The starting design is a 63-residue minibinder whose three helices lie against a helical surface of its target, a bacterial antitoxin SocA-like Panacea domain-containing protein.

Target sequence: MEDVVKIASYISQRYEHQYGTRIDEMKLHKLLYFTQRECLIQLGEPMFGAKFKAWKYGPVILEIRQHYKDNSLSFSLSRESLQKYQGVFDKVFEQYAPKQSWSLSTLSHGEYSWKKAREGYSPYDTCDVDIDLSDIRKDAERINIRRFLLAQYKDFQMSRA

Starting binder: MSPKQEKDGRQFRATLRRGRAAGPEGEAAFRAELRAFLITFLGKDADEDLMQELIDDFARFLQ

The two are predicted to dock like this:
């Protein structure tokens, strides 16, 4: 497991290298969420211990907000951590990094984990409820199953097989 | 791919092959078949919220 500041630093630096521009803060928080979920899918364990808040526009990590404002996401992952997590980062950058920030926000509103934490709040309410890791595990299981079944559906359709 | 994954894939494709009749009764029957598949597929990990989310996804994608 890693320090979330190092994970956010890696994501931010990789994004800037690949796209030539600083990652916007909303996208950073959403990529962190999808990184944690993907780590649960691929490795069966969380990548980091920091908790997400169920904010109006999707999951947010308060510590990362401060580092983003301070422009202090300058830490590095060890070679060992990078090797361990490379498949997770590659999937996140393939599937989610190219999407617009508002698209990622909309996707995060479909997450059981976020919806569960928002229970009792209107869409307009400020919500500082922690998203439970066990609920992110449920989303991870759902996505993993969906990917397997969609592959079977595509084979069934006989499209470009 | 593991033998379990191959078996699960065959069972899912069999469910898809039986198809979906038109209208609300066909929709309901197809959802029931997806649910029956998911109960077996998930086994002890079966969860009502998880199954409902998956059923909704596939009922929509298979239209």
């Amino acid at each position: 497991m890693e320090d979330v500041v190092k994970i956010a630093s890696y994501i931010s630096q990789r994004y800037e290298h690949q796209y030539g521009t600083r990652i916007d803060e909303m996208k950073l928080h959403k990529l962190l969420y999808f990184t944690q979920r993907e780590c649960l899918i691929q490795l069966g364990e969380p990548m980091f211990g920091a908790k997400f808040k169920a904010w109006k526009y999707g999951p947010v990590i308060l510590e990362i907000r401060q580092h983003y404002k301070d422009n202090s996401l300058s830490f590095s992952l060890s070679r060992e951590s990078l090797q361990k997590y490379q498949g997770v980062f590659d999937k996140v950058f393939e599937q989610y990094a190219p999407k617009q920030s508002w698209s990622l926000s909309t996707l995060s509103h479909g997450e059981y984990s976020w919806k569960k934490a928002r229970e009792g709040y209107s869409p307009y309410d400020t919500c500082d409820v922690d998203i439970d890791l066990s609920d992110i595990r449920k989303d991870a299981e759902r996505i993993n199953i969906r990917r397997f079944l969609l592959a079977q559906y595509k084979d069934f359709q006989m499209s470009r097989a | 791919m593991s033998p379990k994954q191959e078996k699960d894939g065959r069972q899912f494709r069999a469910t898809l092959r039986r198809g979906r009749a038109a209208g609300p009764e066909g929709e309901a029957a197809f959802r029931a078949e997806l649910r029956a598949f998911l109960i077996t597929f998930l086994g002890k990990d079966a969860d009502e919220d998880l199954m409902q989310e998956l059923i909704d996804d596939f009922a929509r994608f298979l239209q």

Binder helix 1 runs along target Phe148, Leu149, Gln152, Tyr153 and Phe156, while helix 2 meets Ile145, Phe148 and Leu149. Helix 3 follows the target from Glu141 to Tyr153 and also reaches Tyr112 and Lys115. All structures are predicted, and every binding outcome is computed from their interfaces rather than measured. Each candidate is compared with the parent sequence, the best design up to that point.

## Candidate 1

The mutation p.Asp49Ser replaces a helix 3 aspartate that rests against target Tyr112. The candidate ranks far higher and becomes the parent sequence. Ser49 only grazes target Arg142, but binder Asp47 gains a salt bridge to that arginine. Removing a charge from this acidic stretch may let it settle more favorably.

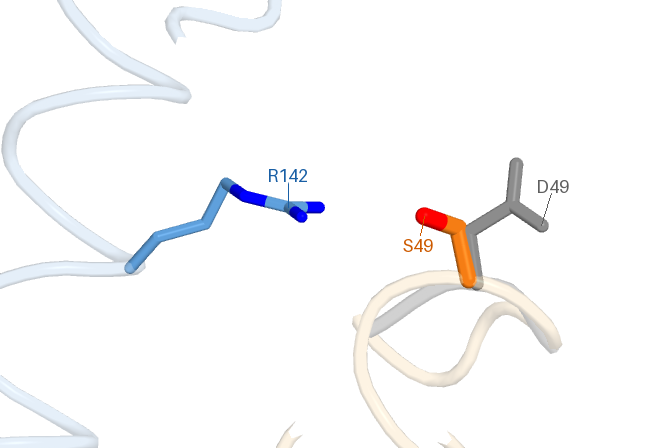
The p.Asp49Ser site near target Arg142, with the old side chain gray and overlaid on the new pose, the new one orange and the target blue. Dashes in these pictures mark polar contacts in a single prediction; the text counts only contacts that most of the models share.

## Candidate 2

In helix 2, p.Phe41Asp removes a ring that touches target Phe148 and Leu149. The change is computed to be unfavorable and is dropped. Asp41 makes no lasting contact, probably because a short, charged side chain suits this nonpolar patch poorly.

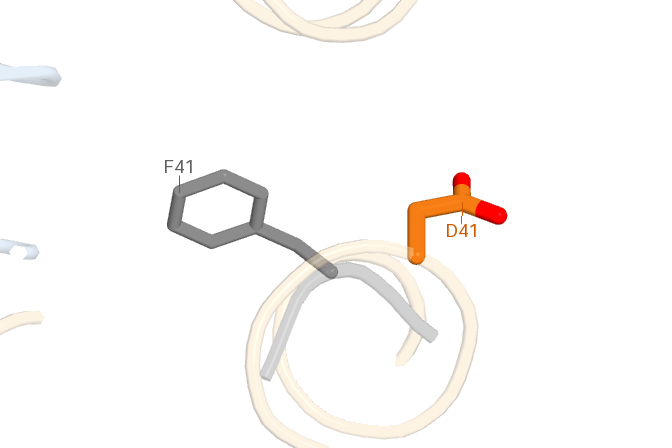
The p.Phe41Asp site, with the old binder overlaid on the new pose.

## Candidate 3

Binder Gly9, changed by p.Gly9Pro, sits in helix 1 and just brushes target Phe148 and Gln152. This candidate ranks far worse and is set aside. It cannot be placed reliably on the target. Proline lacks a backbone amide hydrogen and may distort the helix.

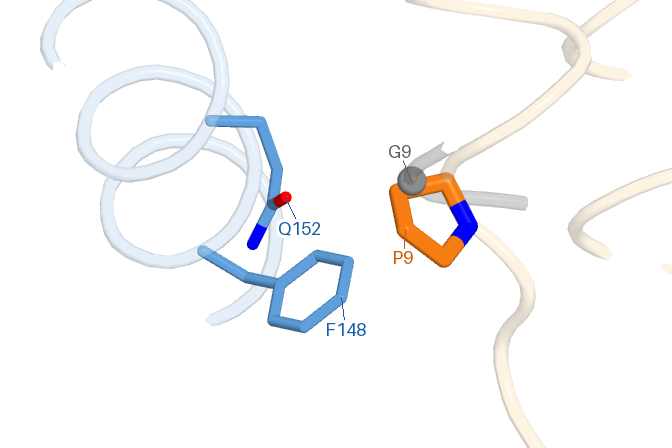
The p.Gly9Pro site beside target Phe148 and Gln152.

## Candidate 4

The mutation p.Leu50Phe enlarges a helix 3 residue lying against target Arg142. The result is expected to be a stronger binder and is carried forward. Phe50 keeps that contact and also reaches target Ile145, suggesting that the broad ring covers this surface more fully.

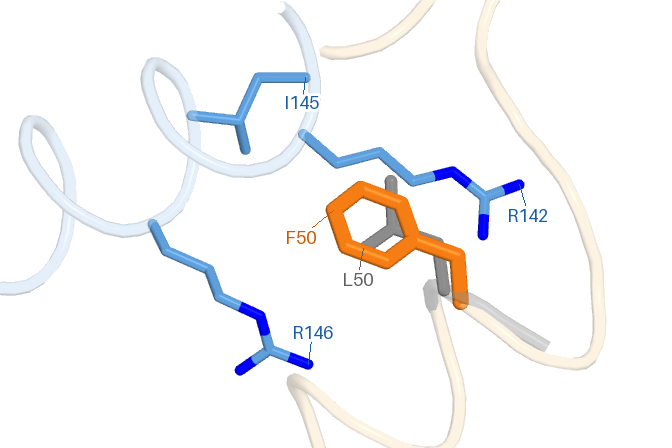
The p.Leu50Phe site with target Arg142, Ile145 and Arg146.

## Candidate 5

Helix 1 loses two arginines in p.Arg13Ile/p.Arg17Ile. Both touch target Phe156, and Arg13 also hydrogen-bonds to target Gln152. The pair ranks far lower, so the parent sequence stays. In a shifted pose, Ile13 meets target Leu149, Gln152 and Tyr153, and Ile17 meets Tyr153 and Phe156. The lost hydrogen bond may matter, but neither mutation is tested alone.

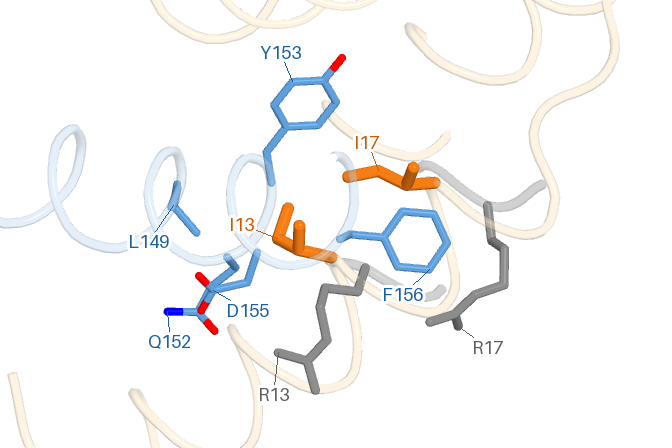
The p.Arg13Ile/p.Arg17Ile sites with target Leu149, Gln152, Tyr153, Asp155 and Phe156.

## Candidate 6

In p.Asp47Glu/p.Phe61Arg, the first mutation alters a loop residue salt-bridged to target Arg142. The second replaces a helix 3 residue that touches target Leu150 and Tyr153, with a backbone hydrogen bond to the latter. Together they are computed to be favorable, and both enter the parent sequence. Glu47 keeps the salt bridge, while Arg61 keeps the Tyr153 interactions but leaves Leu150. Glutamate's longer reach could help, although the contacts do not clearly explain the gain or assign it to either mutation.

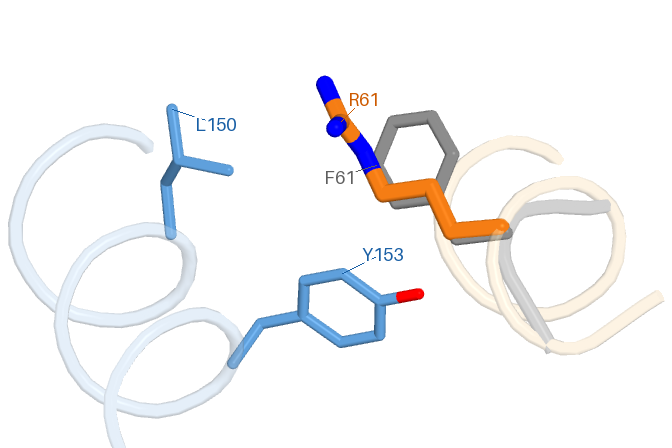
The p.Phe61Arg site with target Leu150 and Tyr153.

## Candidate 7

With p.Phe50Gln, an amide replaces the binder ring covering target Arg142 and Ile145. The candidate ranks worse and is not kept. Gln50 retains only the Arg142 contact, which supports a role for the ring's reach to Ile145.

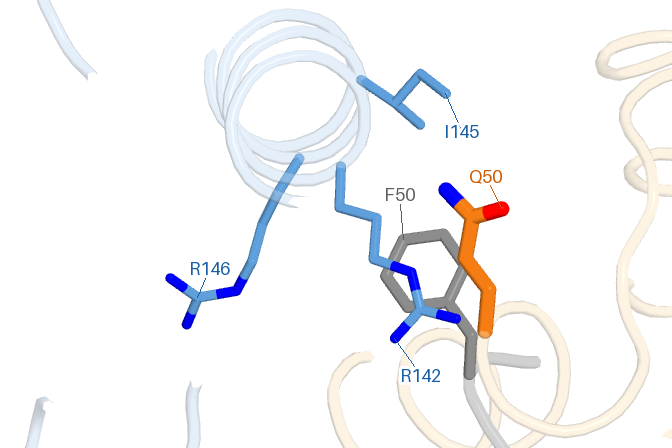
The p.Phe50Gln site with target Arg142, Ile145 and Arg146.

## Candidate 8

The pair p.Glu47Arg/p.Leu54Asp changes the salt-bridge partner of target Arg142 and a helix 3 leucine set against target Arg146 and Leu149. A much weaker binder is expected, and the pair is discarded. Arg47 has no stable contact, while Asp54 forms a salt bridge with Arg146 but loses Leu149. Charge repulsion at position 47 and lost nonpolar packing at 54 are both plausible causes.

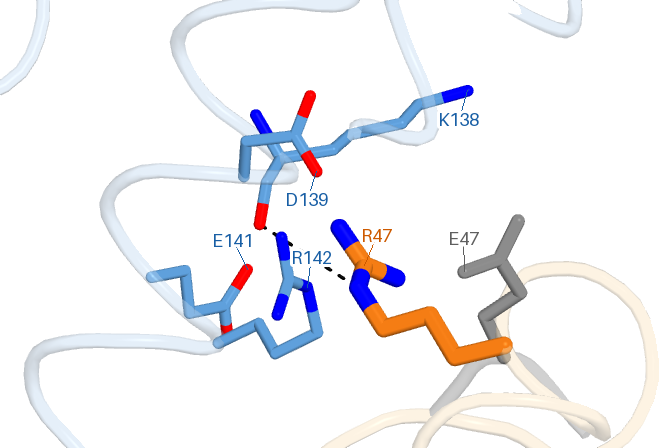
The p.Glu47Arg site near target Lys138, Asp139, Glu141 and Arg142, with the old binder overlaid on the new pose.

## Candidate 9

In p.Leu16Trp/p.Arg61Tyr, aromatic residues replace a helix 1 leucine touching target Tyr153 and Phe156 and an arginine that also engages Tyr153. This combination ranks lower, leaving the parent sequence unchanged. Trp16 has the same partners as leucine, and Tyr61 touches Tyr153 without the backbone hydrogen bond. That loss or the added bulk may be responsible.

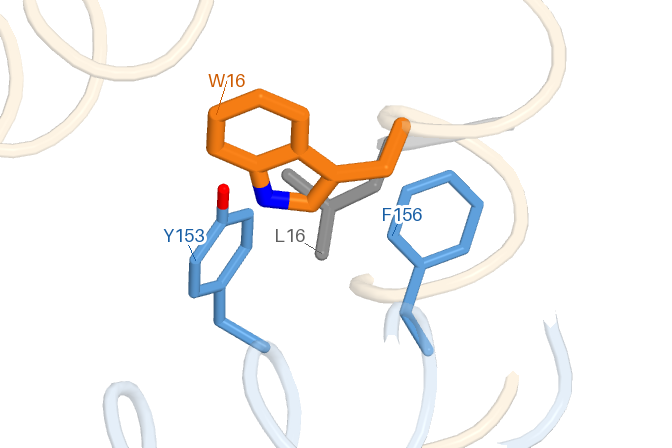
The p.Leu16Trp site with target Tyr153 and Phe156.

## Candidate 10

The mutation p.Arg20Ile removes a helix 1 arginine that contacts target Phe156 and the similarly charged Arg160. The ranking is essentially unchanged, and Arg20 stays. Ile20 touches both residues, so the apparent charge repulsion may cost little.

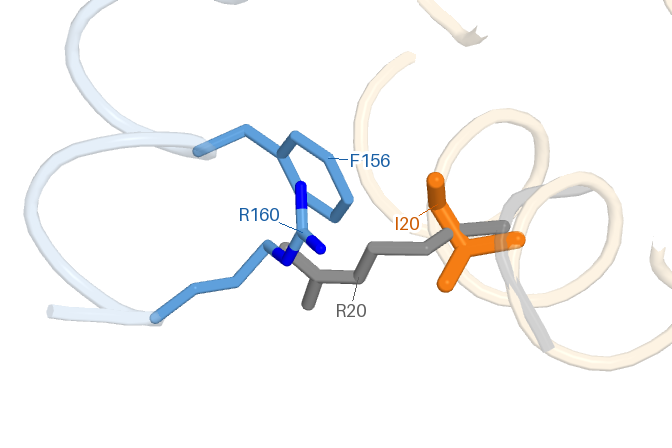
The p.Arg20Ile site with target Phe156 and Arg160.

## Candidate 11

Binder Phe12 nestles against target Leu149 and Gln152, and p.Phe12Arg puts a charge in its place. The mutation is computed to be highly unfavorable and is rejected. Arg12 finds no steady partner, and the binder shifts, bringing its Glu33 and Leu34 onto target Tyr153. The ring probably helps anchor helix 1.

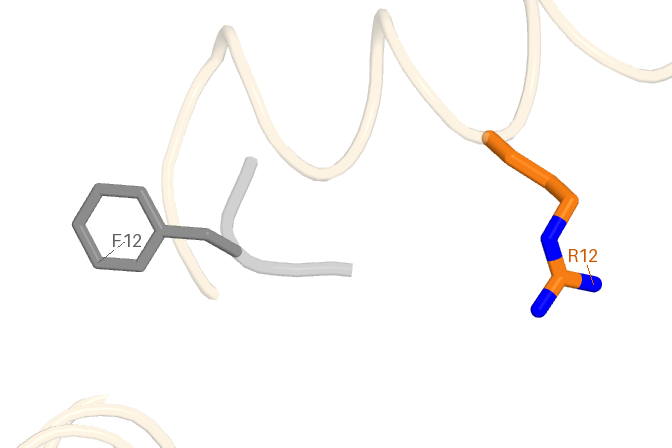
The p.Phe12Arg site, with the old binder overlaid on the new pose.

## Candidate 12

With p.Arg20Ser, a small polar residue replaces the binder arginine beside target Phe156 and Arg160. The candidate ranks about level with the parent sequence, which is retained. Ser20 scarcely reaches either residue, suggesting that packing here contributes little.

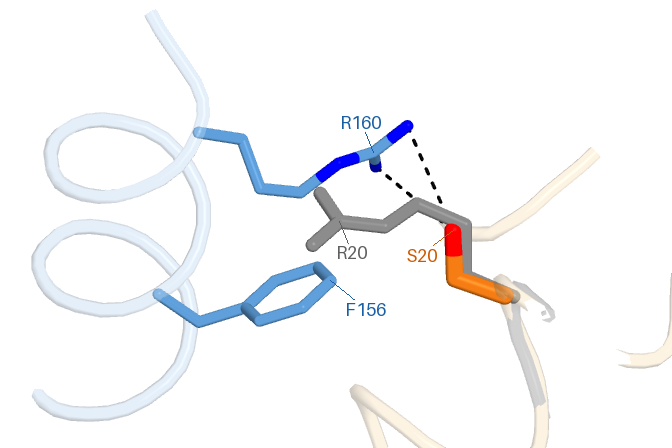
The p.Arg20Ser site with target Phe156 and Arg160.

## Candidate 13

In helix 3, p.Phe58Arg replaces a ring seated on target Leu149, Leu150 and Tyr153. It ranks far worse and is not adopted. The pose moves, and Arg58 makes only a backbone hydrogen bond to Tyr153. A charged group seems a poor substitute for the ring on this hydrophobic patch.

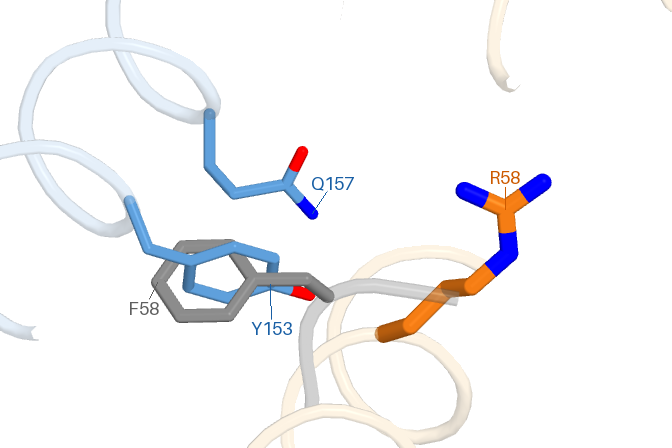
The p.Phe58Arg site near target Tyr153 and Gln157, with the old binder overlaid on the new pose.

## Candidate 14

The mutation p.Arg20Tyr places a ring where the binder's arginine meets target Phe156 and Arg160. Its computed effect is neutral, so the parent sequence stands. Tyr20 keeps both contacts. Like isoleucine and serine, it points to a tolerant position at the edge of the interface.

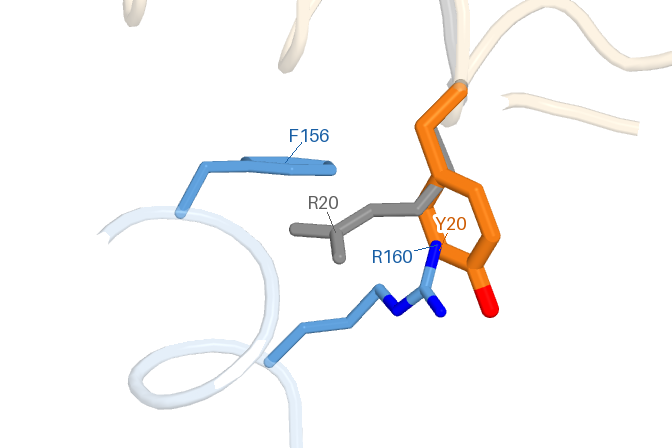
The p.Arg20Tyr site with target Phe156 and Arg160.

## Candidate 15

In p.Phe12Asn, a small amide replaces the binder ring on target Leu149 and Gln152. This candidate is expected to be a far weaker binder and is dropped. Asn12 holds no lasting contact, and the pose shifts as it does with arginine. Since charged and neutral replacements fare alike, loss of the ring is the likely cause.

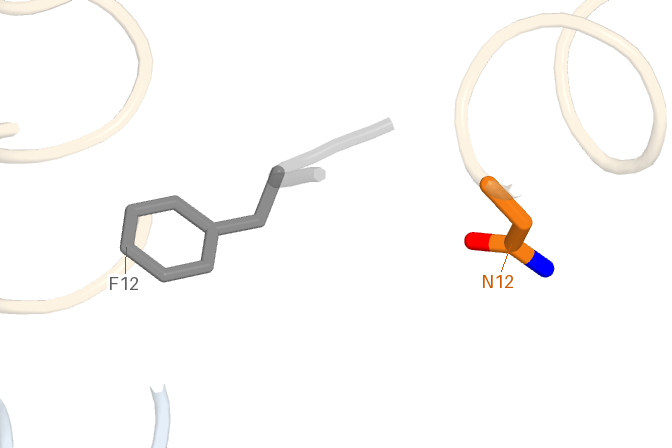
The p.Phe12Asn site, with the old binder overlaid on the new pose.

## Candidate 16

The pair p.Arg13Leu/p.Glu53Arg alters helices 1 and 3. Binder Arg13 hydrogen-bonds to target Gln152 and touches Phe156, while binder Glu53 forms a salt bridge with target Arg146. The candidate ranks far lower and is not kept. No dependable pose emerges. Losing the hydrogen bond or placing a positive charge near Arg146 could each contribute.

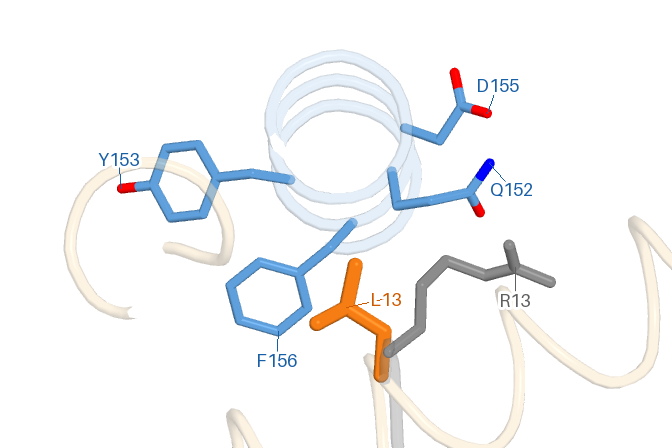
The p.Arg13Leu site near target Gln152, Tyr153, Asp155 and Phe156, with the variant overlaid on the earlier pose.

## Candidate 17

The mutation p.Phe50Ile exchanges the binder ring on target Arg142 and Ile145 for a branched aliphatic side chain. It is computed to be strongly unfavorable, and Phe50 stays. Ile50 makes no steady contact, and binder Glu47 loses its salt bridge to Arg142. Shape and reach appear to matter more than hydrophobicity alone, since the longer, polar glutamine costs less.

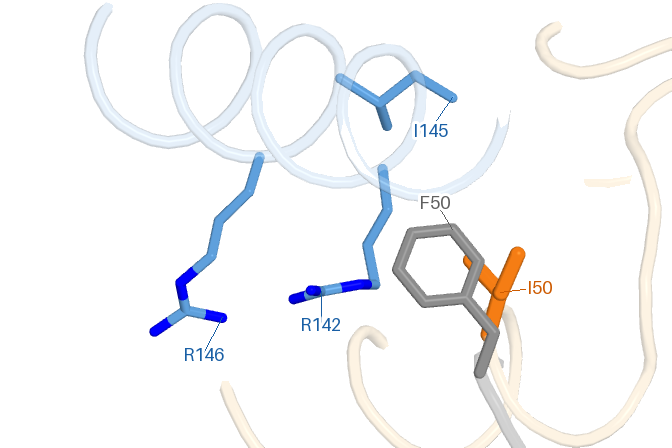
The p.Phe50Ile site with target Arg142, Ile145 and Arg146.

## The resulting design

The best design is candidate 6, which carries p.Asp47Glu/p.Asp49Ser/p.Leu50Phe/p.Phe61Arg relative to the start. It ranks far higher than the starting design, and its interface is predicted with confidence.

Final binder: MSPKQEKDGRQFRATLRRGRAAGPEGEAAFRAELRAFLITFLGKDAEESFMQELIDDFARRLQ

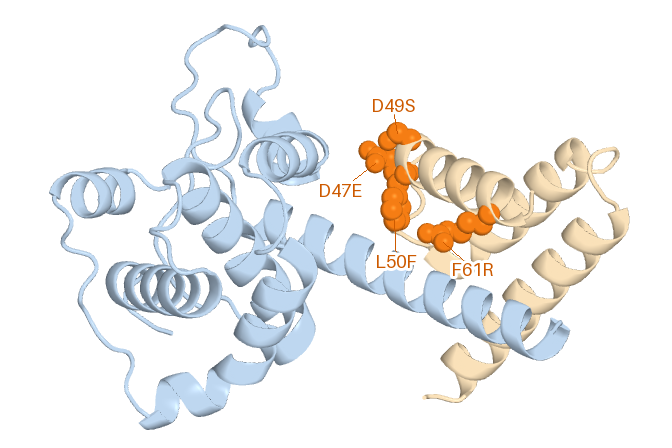
The final complex, with the target pale blue, the binder pale orange and side chains that differ from the start as orange spheres.

The predictions favor a binder that covers the target's nonpolar helical face with aromatic rings: Phe12 on target Leu149 and Gln152, Phe41 on Phe148 and Leu149, Phe50 on Arg142 and Ile145, and Phe58 on Leu149, Leu150 and Tyr153. Single mutations support each of these. Binder Leu16 and Leu54 extend the nonpolar surface, though they are changed only in pairs.

Around this core, the favored design sets acidic Glu47 and Glu53 opposite target Arg142 and Arg146. It also keeps the hydrogen bond from Arg13 to target Gln152 and the backbone hydrogen bond from Arg61 to target Tyr153. The evidence for these polar contacts likewise comes from paired mutations. Serine is much preferred to aspartate at binder position 49, whereas position 20 accepts every replacement tried.

The predictions disfavor polar or charged replacements for the core rings, isoleucine at position 50 and proline at position 9. With less certainty, they also argue against replacing Arg13 with an aliphatic residue or placing positive charges opposite target Arg142 and Arg146.